Shaping a nanobody against a helical site on an RNA-binding protein

A phenylalanine on a helix, with glutamates about a turn away on either side, was the most distinctive residue of this site. The target was an RNA-binding protein from Candidatus Cloacimonadota, possibly just one domain of it, and the binder was a 113-residue nanobody.

Target sequence: MKRVGKILEKVIKDLGIYKRFNEQKSLLYWNESVGDRISGKTKPLYAKNGKLIVEVENNVWMNELSFLKPEIIKKINQKIGSNAIDDILFFLKRG

Starting nanobody: QVQLVESGGGLVQPGRSLRLSCAASGYTISDDPVAWYRQAPGKQRELVASIRSDGKTLYADSVKGRFTISRDNGKNTVYLQMNSLKPEDTAVYYCNVILDDYWGQGTQVTVSS

Co-folded model of the target and the binder:
């Protein structure tokens, strides 16, 4: 019968939901992962496919944050408890 | 309890050198990026240099080639070697654990003839 196929399909669906849930936690943990000064100049927008999208107030912060990216990813994933995020993409606020 | 204590500031003539130290207690700084910032009177606080936990560094253009940030994890200390000092380097220098937003009290550097 198809009982093994149904069990496998549920496991795959649950893993996909779990992955998206963990990705979304990155938005919740942004502020405490980067501290008050950086969080006051940034806004996490969304997370998808392992990428966290963050809006940045001005160009001065873009260079510093790009330099810090590996450190920030490490802190976020540590708080999530999994390797949910593998990159952060910074975009300058246009207004 | 986390403390960052800066030292090594002072009054020096242009062209001379100073070495700043930032000693941490209650916190292991080897795991996190650390920066030196400075603030001159009437100006905004600006990044001087940063060092990541993997040893990579970033410098402001105004100090590149003259200043060197370094880390001694055995002493839980970060340094800023400041060579060829100019009057424009006059400021209070602050040590900062960037991602946890810990700051020292600052050390004054004055470069004057």
């Amino acid at each position: 019968m198809k009982r093994v196929g149904k069990i496998l399909e549920k496991v795959i669906k649950d893993l996909g939901i779990y992955k998206r849930f963990n990705e979304q936690k990155s938005l919740l943990y942004w502020n405490e992962s980067v501290g008050d000064r950086i969080s006051g100049k940034t806004k996490p927008l969304y997370a998808k496919n392992g990428k966290l999208i963050v809006e940045v107030e001005n160009n001065v912060w873009m260079n510093e944050l790009s330099f810090l990216k590996p450190e920030i990813i490490k802190k976020i994933n540590q708080k999530i408890g999994s390797n949910a995020i593998d990159d952060i993409l910074f975009f300058l606020k246009r207004g | 309890q986390v403390q960052l204590v800066e030292s090594g500031g002072g009054l020096v003539q242009p062209g001379r050198s100073l070495r700043l130290s930032c000693a941490a207690s209650g916190y292991t700084i080897s795991d996190d990026p650390v920066a030196w910032y400075r603030q001159a009177p009437g100006k905004q606080r600006e990044l001087v240099a940063s060092i990541r936990s993997d040893g990579k560094t970033l410098y402001a253009d105004s100090v590149k080639g003259r200043f060197t940030i370094s880390r001694d994890n055995g002493k839980n200390t970060v340094y800023l070697q400041m060579n060829s000092l100019k009057p424009e380097d006059t400021a209070v220098y602050y040590c900062n654990v960037i991602l946890d937003d810990y700051w020292g009290q600052g050390t004054q550097v004055t470069v004057s003839s």

Numbering runs sequentially along each chain and follows no antibody scheme. Every structure and outcome here came from computation, with nothing measured at the bench.

At the start, the binder's S50, R52 and L58 lay against that phenylalanine, F67. Binder P33 and I98 covered target L68, while L99 in CDR3 nestled among target V34, E71, I72 and K75. Binder D32 and D100 formed salt bridges with target K75, and D101 formed one with target R37. Each step mutated the incumbent, the best design so far. Mutations always refer to the binder.

Step 1 made D31S in CDR1, and predicted binding was essentially unchanged. The aspartate had only grazed target E71 and K74, and the serine grazed E71, so there was probably little to gain or lose. The starting design remained the incumbent.

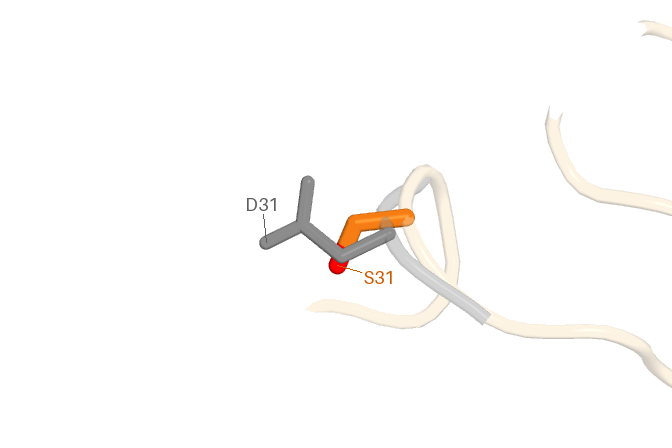
D31S, with no target residue near enough to draw; close-ups show old side chains in gray, new ones in orange and target residues in blue. Throughout, dashed lines are the polar contacts of just the one model drawn; the text counts only contacts that most of the models share.

Step 2 tried L99Y, which the calculation strongly disfavored. The leucine had fitted against target V34, E71, I72 and K75 while its backbone hydrogen-bonded to that of G35. With tyrosine, no reliable binding pose emerged. A long, rigid ring with a polar tip may not fit this largely nonpolar niche.

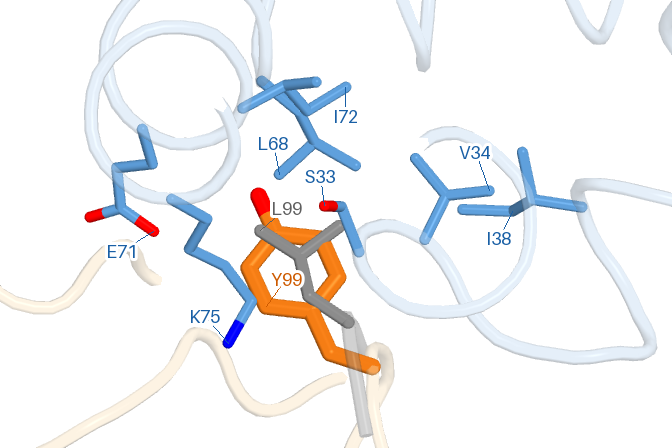
L99Y beside target V34, I38, L68, E71, I72 and K75.

Step 3 combined L58W in CDR2 with D101Y in CDR3, and predicted binding fell sharply. L58 had rested on target F67, and D101 had paired with R37. The mutant could not be placed with confidence, so added bulk and lost charge both remained suspects.

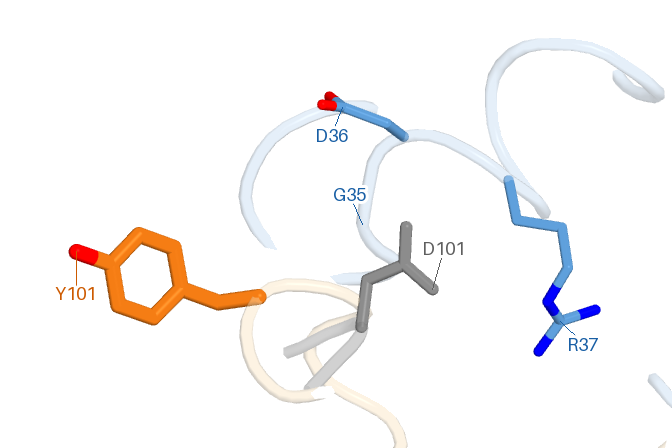
D101Y near target G35, D36 and R37.

Step 4 introduced S50Y, I98W and L99N, together expected to hurt badly. Y50 hydrogen-bonded to target E64 and lay against F67 and L68. W98 spread from L68 over much of the leucine's former niche, while N99 kept only K75 and lost the backbone bond to G35. The D100 salt bridge and a hydrogen bond from binder N96 to target R37 also vanished. The new aromatic contacts apparently could not replace the original fit, and the set was dropped.

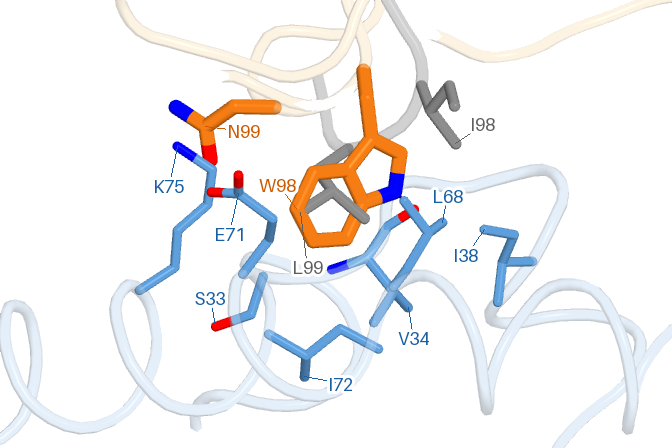
L99N and I98W among target V34, I38, L68, E71, I72 and K75.

In step 5, P33R and T57M greatly reduced predicted binding. P33 in CDR1 had sat on target L68 and E71, whereas T57 in CDR2 only brushed F67. No dependable pose was found. Replacing a compact, rigid proline with a long, charged chain was the likelier cause, though neither mutation was tested alone.

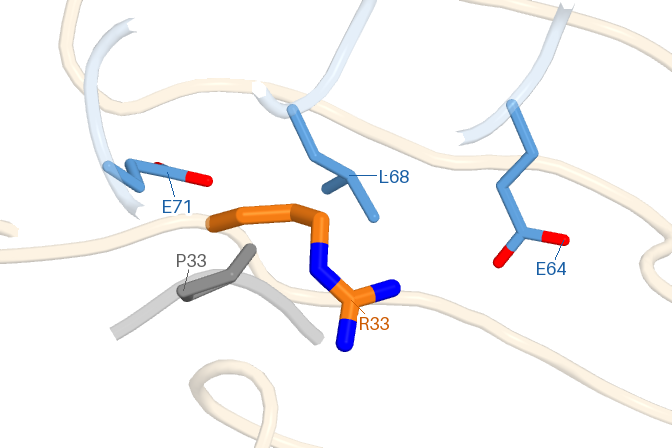
P33R facing target E64, L68 and E71.

Step 6 brought D32S, L58F and L99I, a set plainly disfavored by the calculation. S32 lost the salt bridge to target K75, and F58 lay on F67 as leucine had. I99, which branches closer to the backbone than leucine, lost both I72 and the bond to G35. The lost charge pair or the altered shape could each explain the decline.

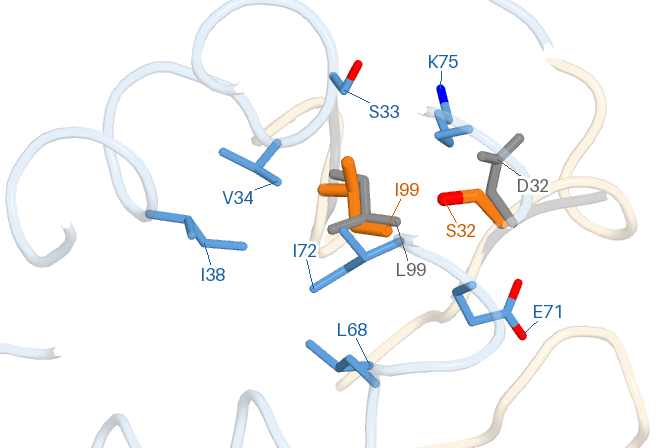
L99I and D32S near target V34, I38, L68, E71, I72 and K75.

Step 7 paired L58V with D100N, and predicted binding improved. The smaller valine still touched target F67, and the neutral asparagine hydrogen-bonded to K75 in place of a salt bridge. With binder D32 already serving that lysine, a second negative charge may have been unnecessary, but the contacts did not clearly explain the gain. Both mutations passed into a new incumbent.

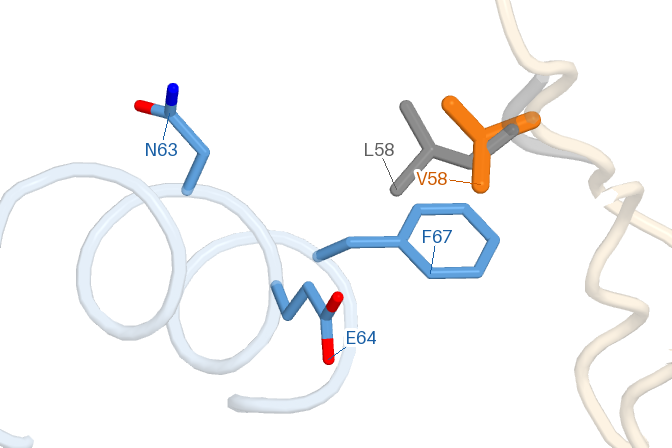
L58V beside target N63, E64 and F67.

Step 8 added D31N, S50I and V58K, which the calculation favored. N31 stayed peripheral, and I50 offered target F67 a nonpolar surface. K58 kept the F67 contact and gained a hydrogen bond to the backbone of target N63. Lysine plausibly suited this spot because its hydrocarbon stem can lie along a ring while its amine reaches a polar partner. All three were carried forward and shared the credit.

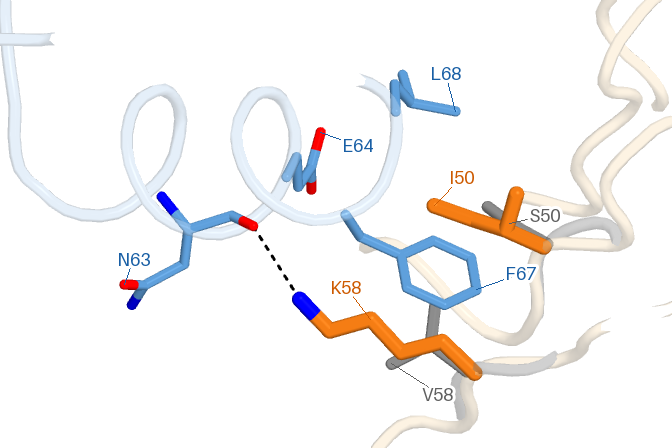
V58K and S50I with target N63, E64, F67 and L68.

Step 9 tested Y27R, R52I and I98E, and predicted binding was much reduced. R27 in CDR1 made no steady contact where tyrosine had skimmed target K75. I52 still touched F67 and E71 but lost the arginine's hydrogen bond to the F67 backbone. E98 gained a salt bridge with target R37, yet put a charge against nonpolar L68 and close to negative E64. The D32 salt bridge and N96 hydrogen bond also went, and the incumbent stood.

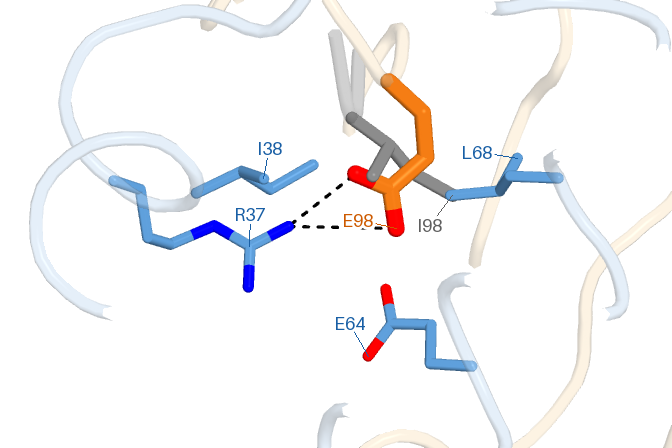
I98E amid target R37, I38, E64 and L68.

For step 10, P33H came with D101Y, and the pair was expected to hurt severely. The incumbent had P33 on target L68 and E71 and D101 paired with R37, but the mutant yielded no trustworthy pose. Both positions had appeared in earlier setbacks, always alongside other mutations, so the blame could not be divided.

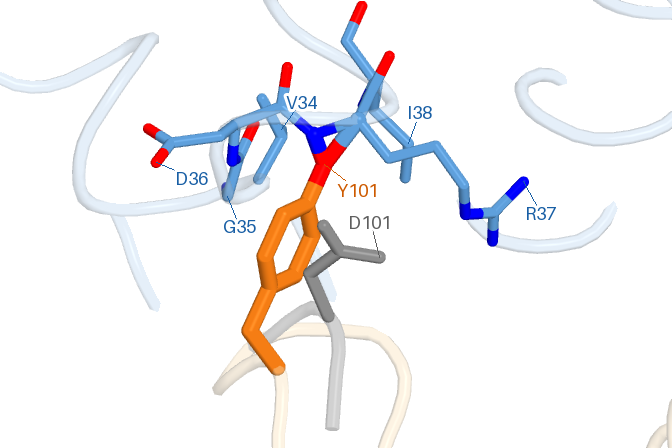
D101Y alongside target V34, G35, D36, R37 and I38.

Step 11 made S53F in CDR2, which reduced predicted binding. Serine had hydrogen-bonded to target E71 through both its backbone and its hydroxyl. Phenylalanine kept the backbone bond but could only lean on the glutamate with its ring. This single mutation suggested that E71 was better served by a small donor than by a greasy cover.

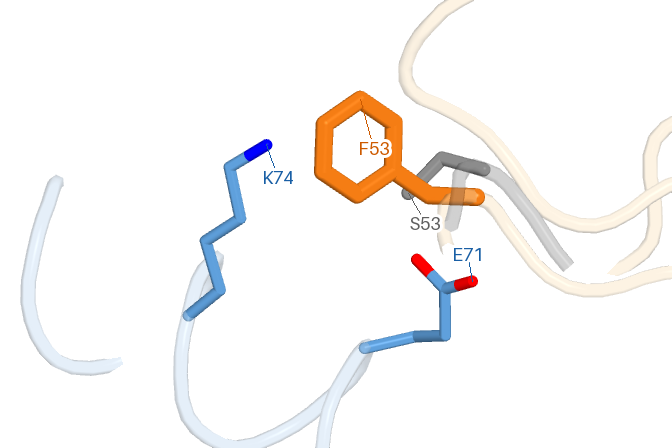
S53F next to target E71 and K74.

With N31S in step 12, predicted binding stayed about level. Asparagine had brushed target E71, and serine brushed E71 and K74. As in step 1, this edge position seemed to matter little, and N31 was retained.

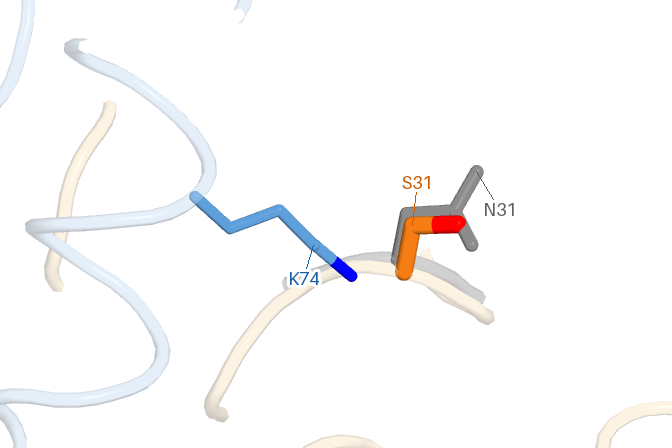
N31S near target K74.

Step 13 made I50D, and it was expected to help. Like the isoleucine, D50 touched target F67, but it also brought a negative charge near E64, normally a liability. Meanwhile binder K58 traded its bond to N63 for a salt bridge with E64, and framework residues Y37 and L47 lost their contacts with that glutamate. The aspartate may have helped position the lysine between the two acids, outweighing their repulsion. This design became the incumbent.

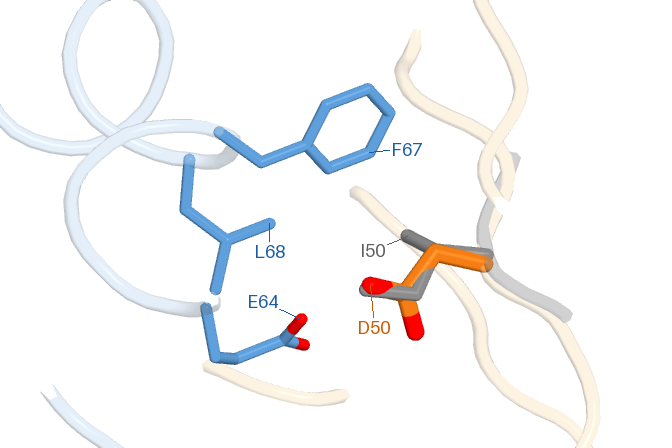
I50D beside target E64, F67 and L68.

Step 14 tried R52W, and the calculation strongly disfavored it. Arginine had stretched across target F67, P70 and E71 and donated a hydrogen bond to the F67 backbone. Tryptophan left the pose uncertain. Its stiff ring probably could not reproduce that mix of flexible reach and hydrogen bonding.

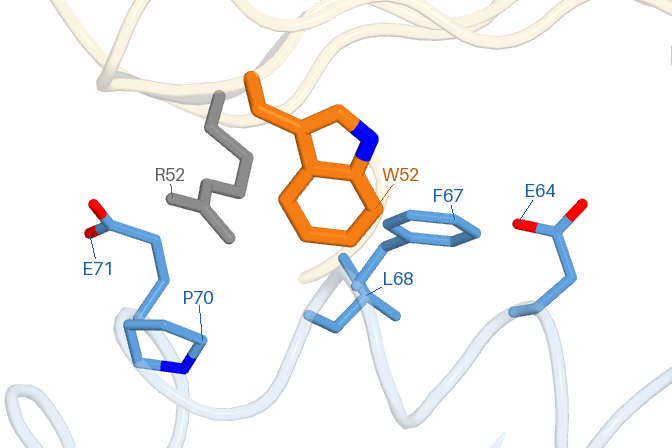
R52W with target E64, F67, L68, P70 and E71.

Step 15 joined D32V, R52Y and D54E, and predicted binding dropped steeply. The nanobody shifted on the target. V32 had no salt bridge to K75, Y52 left F67 for W61 and E64, and E54 grazed N63 and F67 where D54 had sat near E71. Binder D50 now paired with target R37. Removing two polar anchors at once may have let the binder slide, and the set was discarded.

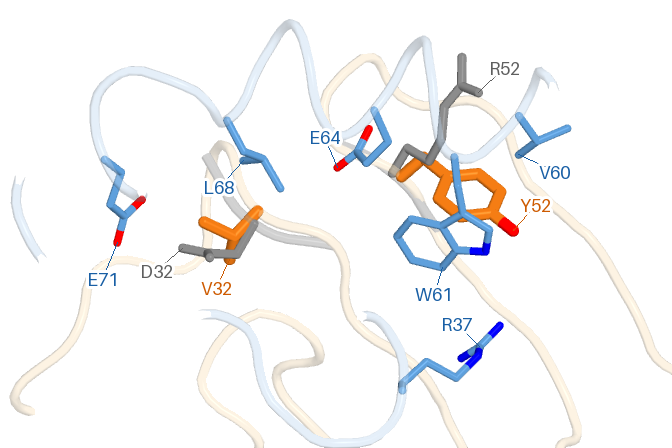
R52Y and D32V, with the old binder laid onto the new pose, near target R37, V60, W61, E64, L68 and E71.

Step 16 applied D50K, S53D and D101Q, a combination heavily disfavored by the calculation. K50 formed a salt bridge with target E64, but K58 lost its own. D53 paired with target K74 while setting its charge against E71, formerly the partner of the serine hydroxyl. Q101 touched target D36 where the aspartate had by then only skimmed D36 and R37, and binder Y37 and W103 stopped packing against R37. The new charge pairs seemingly cost more than they supplied.

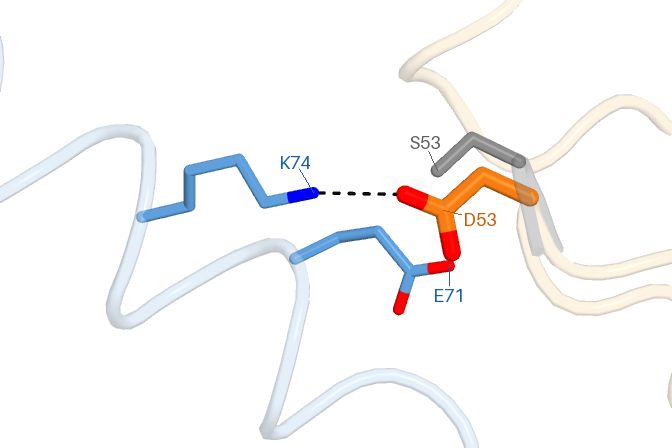
S53D close to target E71 and K74.

The best design overall came from step 13 and differed from the start by D31N, S50D, L58K and D100N. Its modelled interface was confident, and its predicted binding was far better than the starting nanobody's.

Final nanobody: QVQLVESGGGLVQPGRSLRLSCAASGYTISNDPVAWYRQAPGKQRELVADIRSDGKTKYADSVKGRFTISRDNGKNTVYLQMNSLKPEDTAVYYCNVILNDYWGQGTQVTVSS

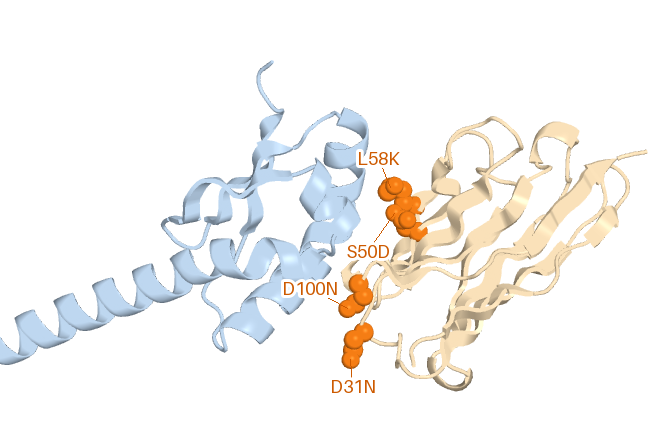
The final complex, with the target in pale blue, the binder in pale orange and side chains that differ from the start as orange spheres.

For this target, the predictions favored aliphatic side chains of the right shape on the nonpolar patch: binder L99 against V34 and I72, with its backbone bonded to G35, and P33 and I98 over L68. Around target F67 they favored long, flexible, positive residues, R52 reaching its backbone and K58 pairing with E64, with aspartate preferred to isoleucine at neighboring position 50. Target E71 was best met by the small donor S53, K75 by acidic D32 and neutral N100, and R37 by the framework aromatics Y37 and W103. Position 31 tolerated the small polar residues tried.

The predictions argued against aromatic replacements at binder positions 52, 53 and 99, each tested alone. Less certainly, since these came in combinations, they disfavored enlarging P33, removing the charge of D32, replacing D101, or putting acids at 53 and 98. A new salt bridge was no guarantee of better predicted binding when established contacts were lost along the way.